Changes to a minibinder against a polyketide cyclase

A tryptophan stands on a helix of the target, a polyketide cyclase from Acidimicrobium sp., with a proline, a methionine and a valine nearby. A strand bearing a phenylalanine and some greasy loops complete the site, and basic side chains line its edge. The binder is a helical miniprotein of 83 residues.

Target sequence: MAHYVTTVPSSKTPEEAFAYMSDIRNFALWDKGIKKIDQVVGDGAGVGSGYDITVKGFGGKDSVFRYVTLECDSPTNVLVKGKNWMFTSVDRVTITPTATGCDVTYDAVLTANLVVWPMNIWLGTVFDKVGAVATRGLKKVLA

Starting binder: GVEELVEIFLNFMKKQVEFFKDILLDDDDDDDDTKDIIDDMEATFDSFEDFLKKNMGDPAVQKALQAIMQVLFDNDDFKEFFQ

Here is the predicted structure of the unmutated complex.
Amino acid sequence: MAHYVTTVPSSKTPEEAFAYMSDIRNFALWDKGIKKIDQVVGDGAGVGSGYDITVKGFGGKDSVFRYVTLECDSPTNVLVKGKNWMFTSVDRVTITPTATGCDVTYDAVLTANLVVWPMNIWLGTVFDKVGAVATRGLKKVLA
Amino acid sequence: GVEELVEIFLNFMKKQVEFFKDILLDDDDDDDDTKDIIDDMEATFDSFEDFLKKNMGDPAVQKALQAIMQVLFDNDDFKEFFQ
Repeated sequence: MAHYVTTVPSSKTPEEAFAYMSDIRNFALWDKGIKKIDQVVGDGAGVGSGYDITVKGFGGKDSVFRYVTLECDSPTNVLVKGKNWMFTSVDRVTITPTATGCDVTYDAVLTANLVVWPMNIWLGTVFDKVGAVATRGLKKVLA
Repeated sequence: GVEELVEIFLNFMKKQVEFFKDILLDDDDDDDDTKDIIDDMEATFDSFEDFLKKNMGDPAVQKALQAIMQVLFDNDDFKEFFQ
């Protein structure tokens, strides 16, 4: 299990930041680990929206996470859950008003479905690096 | 046999190491510690490979490996991954 949390300040209103972050297709614009996103259920934001998110997998092969939006509470909260055969990801976006816009908190938990392999001791370190790179992109799009 | 299970398990672990290396070698966030982390991961795998090959005759090791491999082979996605 790996856990990454980051808070990014934004000049957007809470409503603007929510509209951007709740449409999961926009994740491809700031998370460079994502090769593409296809929406497979629904059209845009909302509870029950489903997405196939393609990332680089083992040996350069693509891996697809199937994501579903579980909570979508404008303008403060989005919760999504995704999985492939090896990992489950639970991601929460929380939006908090500030005097100059809002703070956007991205709270991600990654769980390995096959936990018996010895290299899982490095999962936290690898996830921290992925999270740090993604945070730089998030800061740019929310500025 | 146990030798075949050892080979299957070690190959799966090696693919995990390669996957983690590919993530860490993404050049957008190249820092001072990345090479050390990769070296530590590879050394850990090499030590475990050596341990397993030297001890695969030990009944306790065989029992543990068989239990692990049963969990993996019960997973349809794991079976598809190895073709």

All structures here are computed, as is every verdict on whether a change strengthens, weakens or maintains binding; nothing is measured. At the start, the binder's first helix lies across target Phe58, Met119 and Trp122, its second meets Trp122 and Thr125, and the acidic loop between them pairs with basic residues. Each mutant is built on the incumbent, the best design so far, and compared with it.

Mutant 1. Binder aspartate 77, which rests against target Trp85 from the fourth helix, changes to histidine. This is predicted to be advantageous, and the mutant becomes the incumbent. His77 still meets Trp85, and its ring may suit the indole better than a carboxylate does. Contacts also shift elsewhere, so the cause may not be local: binder Met13 reaches Trp122 and Gln16 reaches Val116 and Pro118, while Val17 leaves Met119, Asp40 leaves Trp122 and Phe48 leaves Pro118.

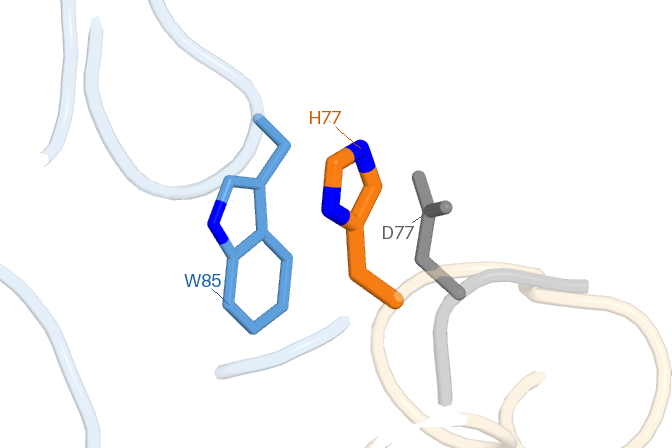
Aspartate 77 to histidine beside target Trp85, with the old binder laid onto the new pose; in close-ups the old side chain is gray, the new one orange and target residues blue. The close-ups each come from a single predicted structure, whose polar contacts are dashed; the text follows the consensus of the predictions, so the two can differ.

Mutant 2. In the first helix, binder valine 17 now sits against target Trp122, and it changes to phenylalanine. The result is a predicted loss, so valine stays. Phe17 finds no lasting contact with the target, and binder Met13 also loses Trp122. The ring is probably too large for the space that valine fills.

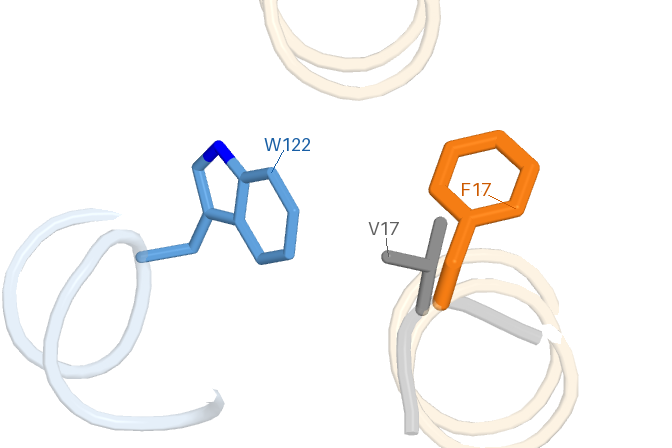
Valine 17 to phenylalanine, with target Trp122.

Mutant 3. Binder phenylalanine 20, lying against target Met119, Trp122, Leu123 and Val126, changes to leucine. A gain is predicted, and Leu20 joins the incumbent. It gives up Leu123 but holds the others, and binder Ile23 now reaches target Lys56. A smaller hydrophobic side chain may let the first helix settle more comfortably into the site.

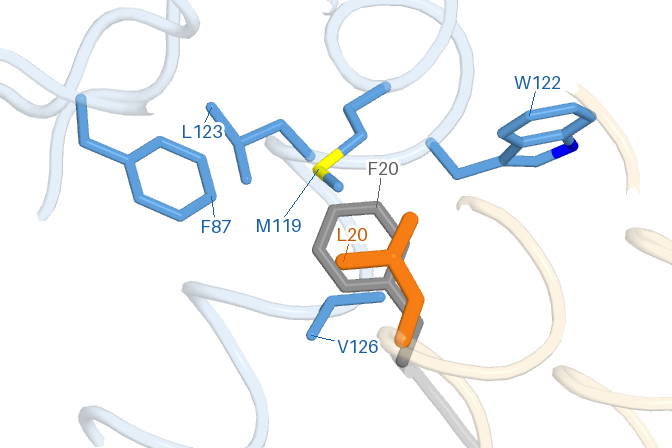
Phenylalanine 20 to leucine, among target Phe87, Met119, Trp122, Leu123 and Val126.

Mutant 4. The binder takes leucine 20 to serine, aspartate 29 to glutamine, leucine 72 to tyrosine and histidine 77 to tyrosine. Leu20 touches target Met119, Trp122 and Val126, Asp29 forms salt bridges with Lys129 and Arg136, Leu72 meets Val115, and His77 meets Trp85. The set is predicted to be severely damaging and is dropped. No reliable bound structure emerges. Lost hydrophobic bulk at 20 and lost charge at 29 are both plausible causes, but their effects cannot be separated from the rest.

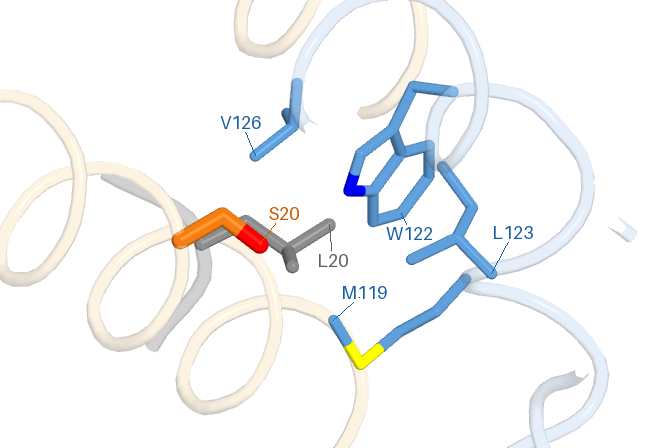
Leucine 20 to serine, with target Met119, Trp122, Leu123 and Val126.

Mutant 5. Binder methionine 13, in the first helix, spans target Pro118 and Trp122 and changes to isoleucine. This brings a predicted loss, and methionine is retained. Ile13 touches Pro118 alone, which suggests that the shorter, branched side chain lacks the reach to cover the tryptophan too.

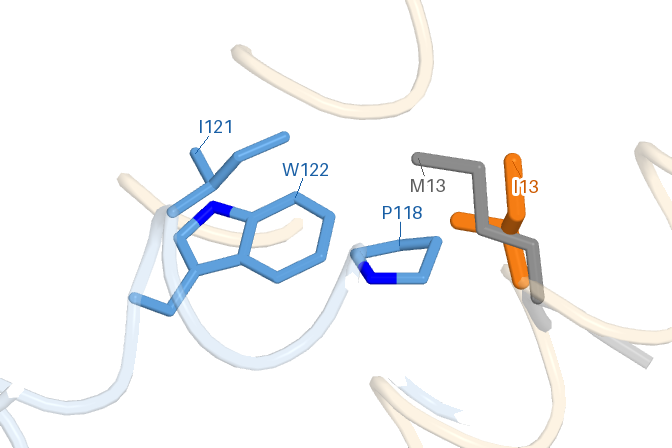
Methionine 13 to isoleucine, near target Pro118, Ile121 and Trp122.

Mutant 6. The changes to the binder are lysine 15 to arginine, phenylalanine 19 to serine, aspartate 26 to glutamate and aspartate 28 to proline. Lys15 leans on target Phe58, and Phe19 nestles among Gly57, Phe58, Met86, Phe87 and Met119. Asp26 pairs with Lys56, while Asp28 only grazes Lys32. A large loss is predicted, and none is kept. The binder has no convincing placement. Stripping the ring from position 19 is the likeliest cause, though this mutant does not isolate it.

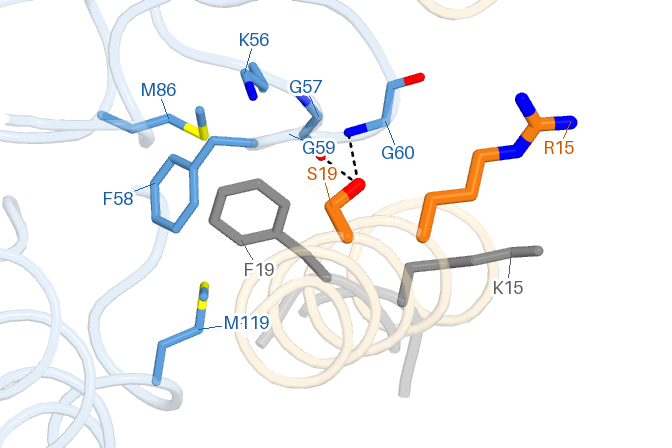
Phenylalanine 19 to serine and lysine 15 to arginine, near target Lys56, Gly57, Phe58, Met86 and Met119.

Mutant 7. Binder phenylalanine 19, in its pocket between target Phe58, Phe87 and Met119, changes on its own to histidine. The change is predicted to be highly damaging, so Phe19 remains. The complex cannot be modelled with confidence. Histidine offers a flat ring, but it is smaller and polar, and its nitrogens probably find no partners in these oily surroundings.

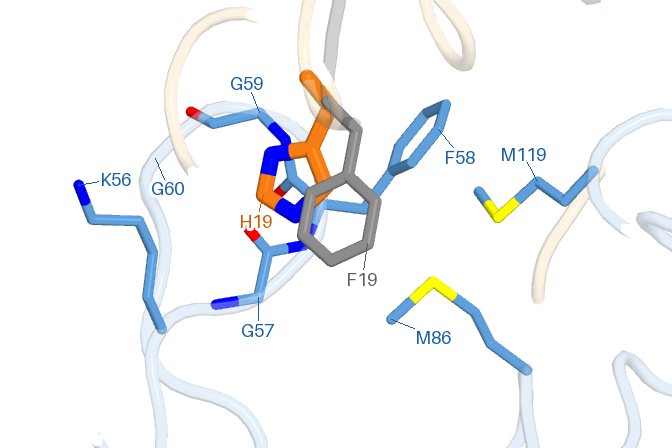
Phenylalanine 19 to histidine, with the mutant laid onto the earlier pose, near target Gly57, Phe58, Met86 and Met119.

Mutant 8. Binder histidine 77, against target Trp85, changes to methionine. The predicted loss is large, and the incumbent stands. Met77 still touches Trp85, so the contacts do not explain the drop. Since histidine outranks both aspartate and methionine, its ring may matter more than hydrophobicity here.

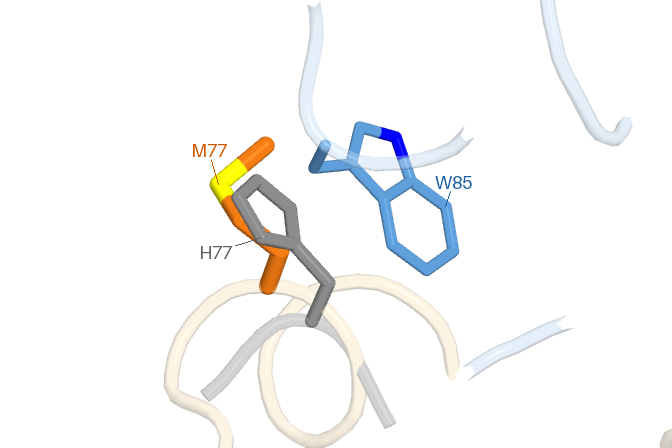
Histidine 77 to methionine, beside target Trp85.

Mutant 9. Binder glutamine 16 changes to methionine at a first-helix position surrounded by target Phe58, Val116, Pro118 and Met119. This is predicted to be damaging, and the incumbent keeps glutamine. Met16 has the same neighbours, while binder Ile23 loses Lys56. A nonpolar side chain would seem to suit this spot, so a small shift of the helix is only a tentative explanation.

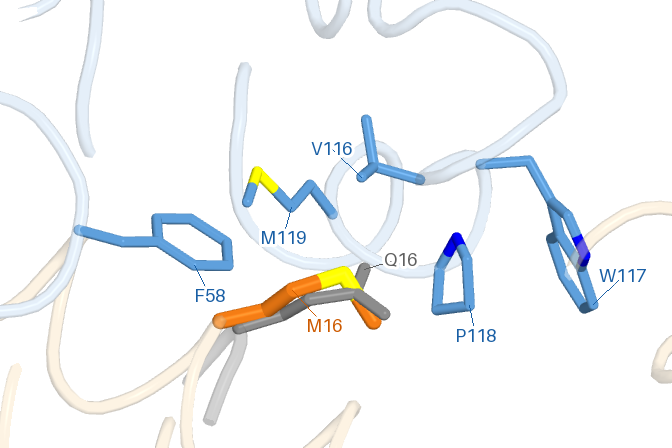
Glutamine 16 to methionine, among target Phe58, Val116, Trp117, Pro118 and Met119.

Mutant 10. On the second helix, binder aspartate 40 just brushes target Trp122, and it changes to tryptophan. The mutant shows a predicted gain and takes over as incumbent. Trp40 lies against both Trp122 and Thr125. The broad indole probably covers a stretch of the target helix that the short, charged aspartate leaves exposed.

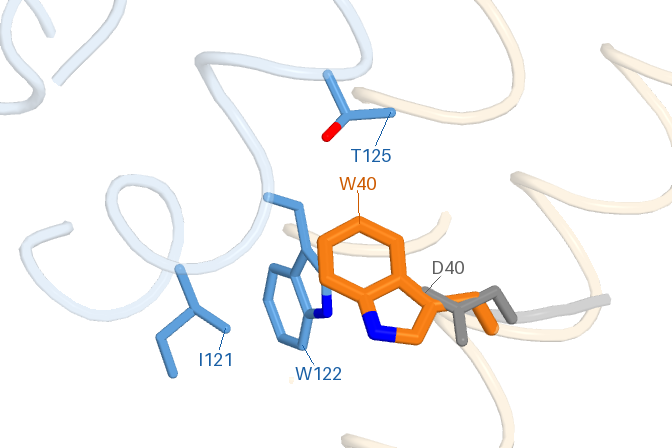
Aspartate 40 to tryptophan, with target Ile121, Trp122 and Thr125.

Mutant 11. Binder phenylalanine 19, here touching target Gly57, Phe58, Phe87 and Met119, changes to isoleucine. A heavy loss is predicted, and the change is discarded. Ile19 makes only glancing contact with Phe58, and binder Phe12 and Lys15 lose that residue. Binder Met13 moves from Trp122 to Met119, Met41 reaches Val126, and Thr44 hydrogen-bonds to Trp122, without making up the deficit. Taken with the histidine result, this suggests that the pocket needs both a nonpolar surface and the size and flatness of a phenyl ring.

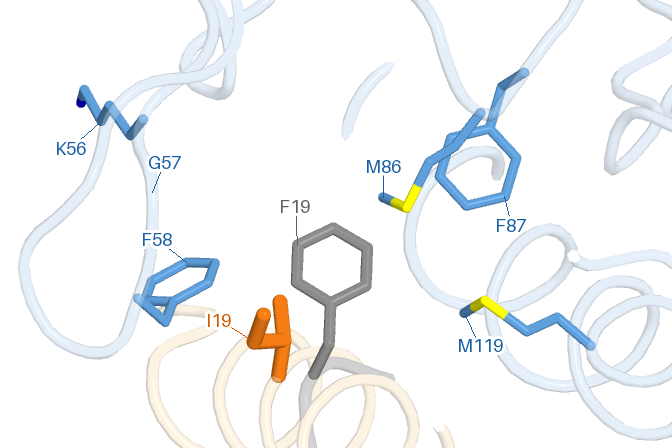
Phenylalanine 19 to isoleucine, with target Gly57, Phe58, Met86, Phe87 and Met119.

Mutant 12. Binder valine 71, which meets target Leu114 from the third helix, changes to phenylalanine. This is predicted to be tolerated, with no clear advantage, so the incumbent is unchanged. Phe71 reaches Val115 as well as Leu114. This loop apparently has room for a ring but offers little in return.

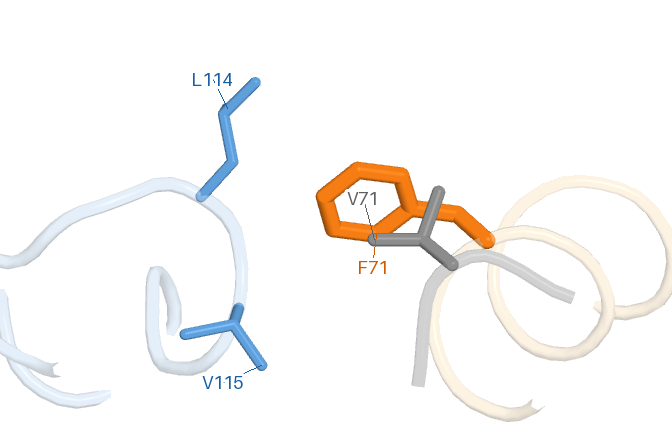
Valine 71 to phenylalanine, beside target Leu114 and Val115.

Mutant 13. Binder phenylalanine 48, in the second helix, has no persistent contact with the target and changes to isoleucine. The predicted effect is neutral, and Phe48 stays. Ile48 skims target Ile121, and binder Phe81 picks up Trp85. Position 48 seems too peripheral for the choice between these hydrophobic residues to matter.

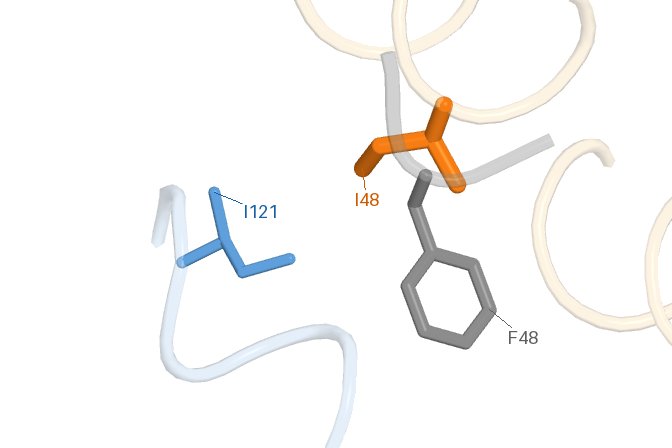
Phenylalanine 48 to isoleucine, near target Ile121.

Mutant 14. The binder takes phenylalanine 12 to tryptophan, glutamine 16 to methionine, valine 71 to phenylalanine and asparagine 75 to aspartate. Phe12 touches target Phe58 and Val116, and Gln16 sits among Phe58, Val116, Pro118 and Met119. Val71 meets Leu114, and Asn75, in a loop, meets Val115. The combination is predicted to be advantageous, and the whole set enters the incumbent. Trp12 lies against Phe58 and Trp85 and hydrogen-bonds to the backbone of Val115, which phenylalanine cannot do. Met16 and Asp75 keep the old neighbours, and Phe71 adds Val115. Binder Thr44 trades simple contact with Trp122 for a hydrogen bond, while Met13 loses Trp122. Alone, Met16 gives a predicted loss and Phe71 no change, so Trp12 is an attractive explanation, but Asp75 or an interplay among the changes could equally be responsible.

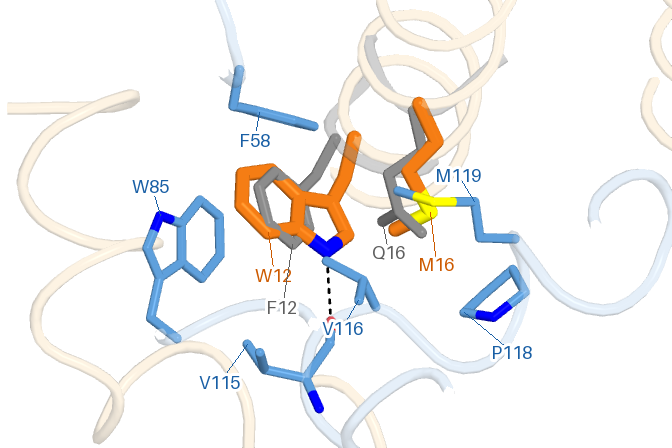
Glutamine 16 to methionine and phenylalanine 12 to tryptophan, with target Phe58, Trp85, Val115, Val116, Pro118 and Met119.

Mutant 15. Binder aspartate 30, in the acidic loop and without a regular target partner, changes to valine. The change is predicted to be tolerated but brings no gain and is not adopted. Val30 also stays clear of the target. The salt bridge to target Arg136 passes from binder Asp29 to Asp27, suggesting that the loop's aspartates can cover for each other.

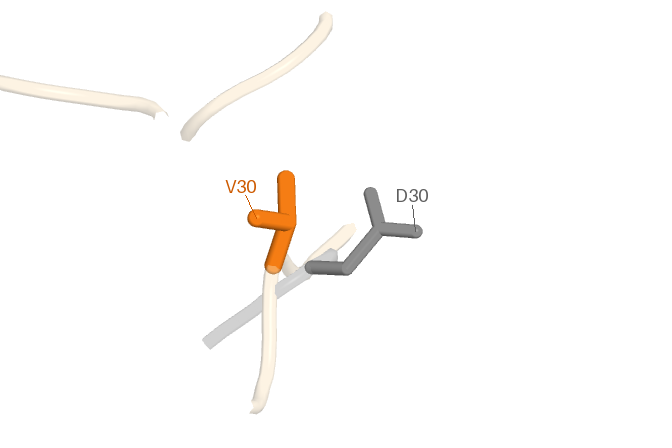
Aspartate 30 to valine, with no target residue close enough to be drawn.

Mutant 16. Late in the first helix, binder isoleucine 23 rests on target Lys56 and changes to aspartate. The outcome is a large predicted loss, so isoleucine remains. No dependable binding pose is found. Although an acid might pair with lysine, Ile23 probably covers the hydrocarbon part of that side chain, where a carboxylate would be costly to bury. Aspartate may also weaken the helix.

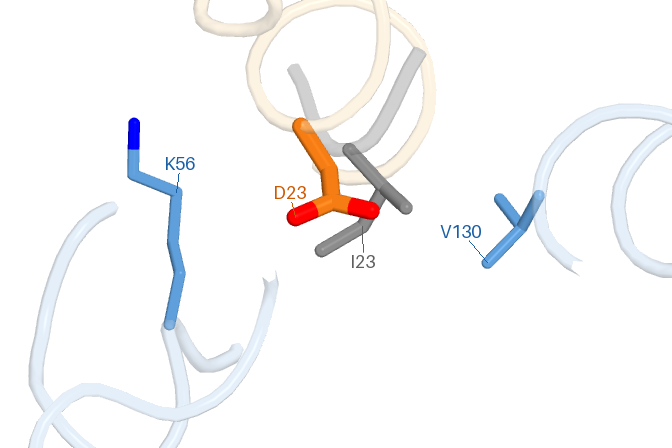
Isoleucine 23 to aspartate, with the mutant laid onto the earlier pose, near target Lys56 and Val130.

Mutant 17. The binder changes are methionine 16 to asparagine, aspartate 27 to serine, tryptophan 40 to leucine and leucine 72 to serine. Met16 touches target Phe58, Val116, Pro118 and Met119, Asp27 touches Val133, Trp40 covers Trp122 and Thr125, and Leu72 meets Val115. Together they are predicted to be very damaging, and all are rejected. The binder's position becomes uncertain. Each replacement is smaller than the original, so packing may thin in several places, with no single change identifiable as the cause.

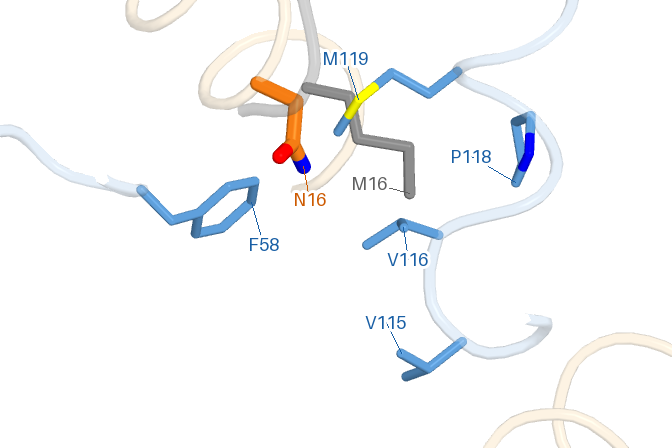
Methionine 16 to asparagine, with the mutant laid onto the earlier pose, among target Phe58, Val115, Val116, Pro118 and Met119.

Mutant 18. The binder takes phenylalanine 19 to tyrosine, leucine 20 to phenylalanine, methionine 41 to proline and aspartate 75 to asparagine. Phe19 fills the pocket by target Phe58, Phe87 and Met119, Leu20 meets Met119, Trp122 and Val126, Met41 touches Trp122, and Asp75 touches Val115. Predicted binding falls sharply, and the incumbent holds. No trustworthy complex results. Phe20 and Asn75 both occur in earlier designs that dock, so suspicion falls more on a buried hydroxyl at 19 or a proline disrupting the second helix, though neither is tested alone.

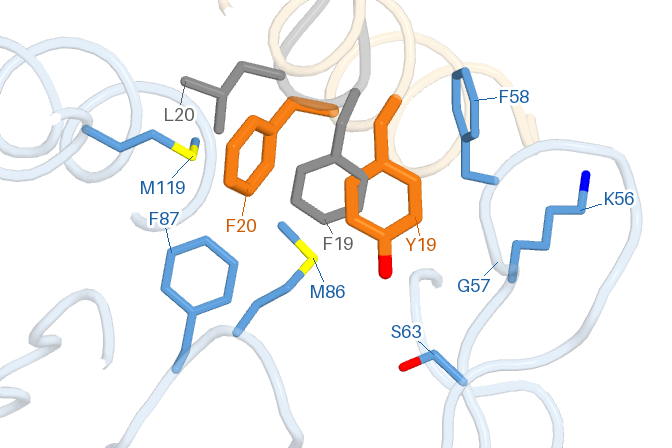
Phenylalanine 19 to tyrosine and leucine 20 to phenylalanine, near target Gly57, Phe58, Met86, Phe87 and Met119.

Mutant 19. Binder threonine 44, which hydrogen-bonds to target Trp122 from the second helix, changes to serine. This is predicted to be tolerated, with no improvement, and threonine is kept. Ser44 makes the same hydrogen bond, so threonine's methyl group appears to add little.

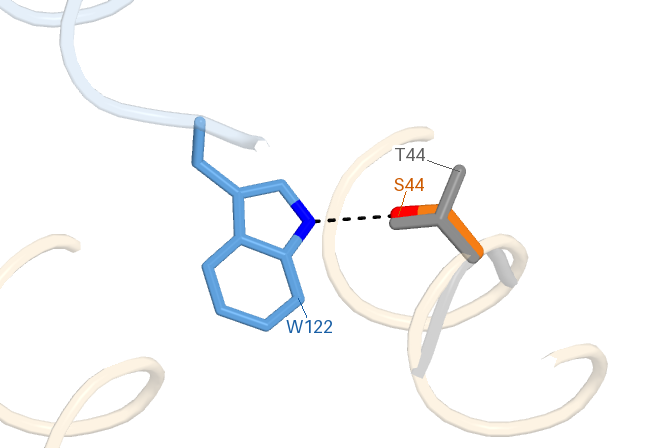
Threonine 44 to serine, beside target Trp122.

The best design overall is mutant 14. It differs from the start in Trp12, Met16, Leu20, Trp40, Phe71, Asp75 and His77, which together give a large predicted gain and a confidently modelled interface.

Final binder: GVEELVEIFLNWMKKMVEFLKDILLDDDDDDDDTKDIIDWMEATFDSFEDFLKKNMGDPAVQKALQAIMQFLFDDDHFKEFFQ

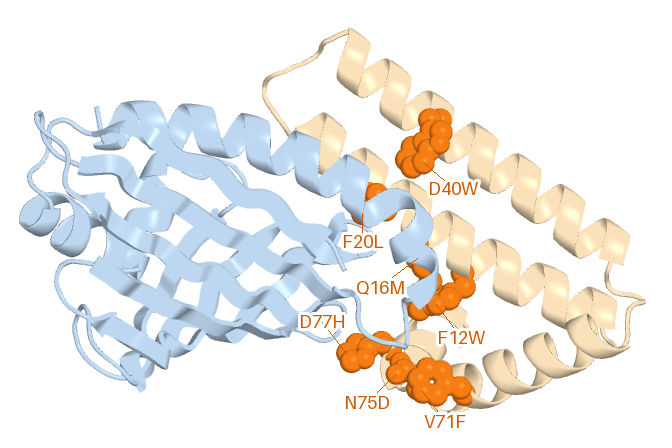
The whole final complex, with the target pale blue, the binder pale orange and the side chains that differ from the start as orange spheres.

For this target, the predictions favor a hydrophobic first helix anchored by phenylalanine at binder position 19, in the pocket formed by target Gly57, Phe58, Met86, Phe87 and Met119. Around it, they prefer leucine to phenylalanine at 20, valine to phenylalanine at 17, methionine to isoleucine at 13, and isoleucine to aspartate at 23. From the second helix, they favor tryptophan at 40 over target Trp122 and Thr125, and accept either threonine or serine at 44. Histidine is the best tested partner for target Trp85 at position 77. Trp12, Met16, Phe71 and Asp75, facing the Val115 loop and its surroundings, are supported only as a group.

At the rim, the models pair binder aspartates with target Lys56, Lys129 and Arg136, although none of these pairs is tested alone, and positions 30, 48 and 71 accept the replacements tried. The predictions argue against putting a polar ring or a branched side chain at 19, a charge at 23, a bulky ring at 17 or methionine at 77. They also argue against assuming that a greasier side chain or an extra contact will improve binding by itself.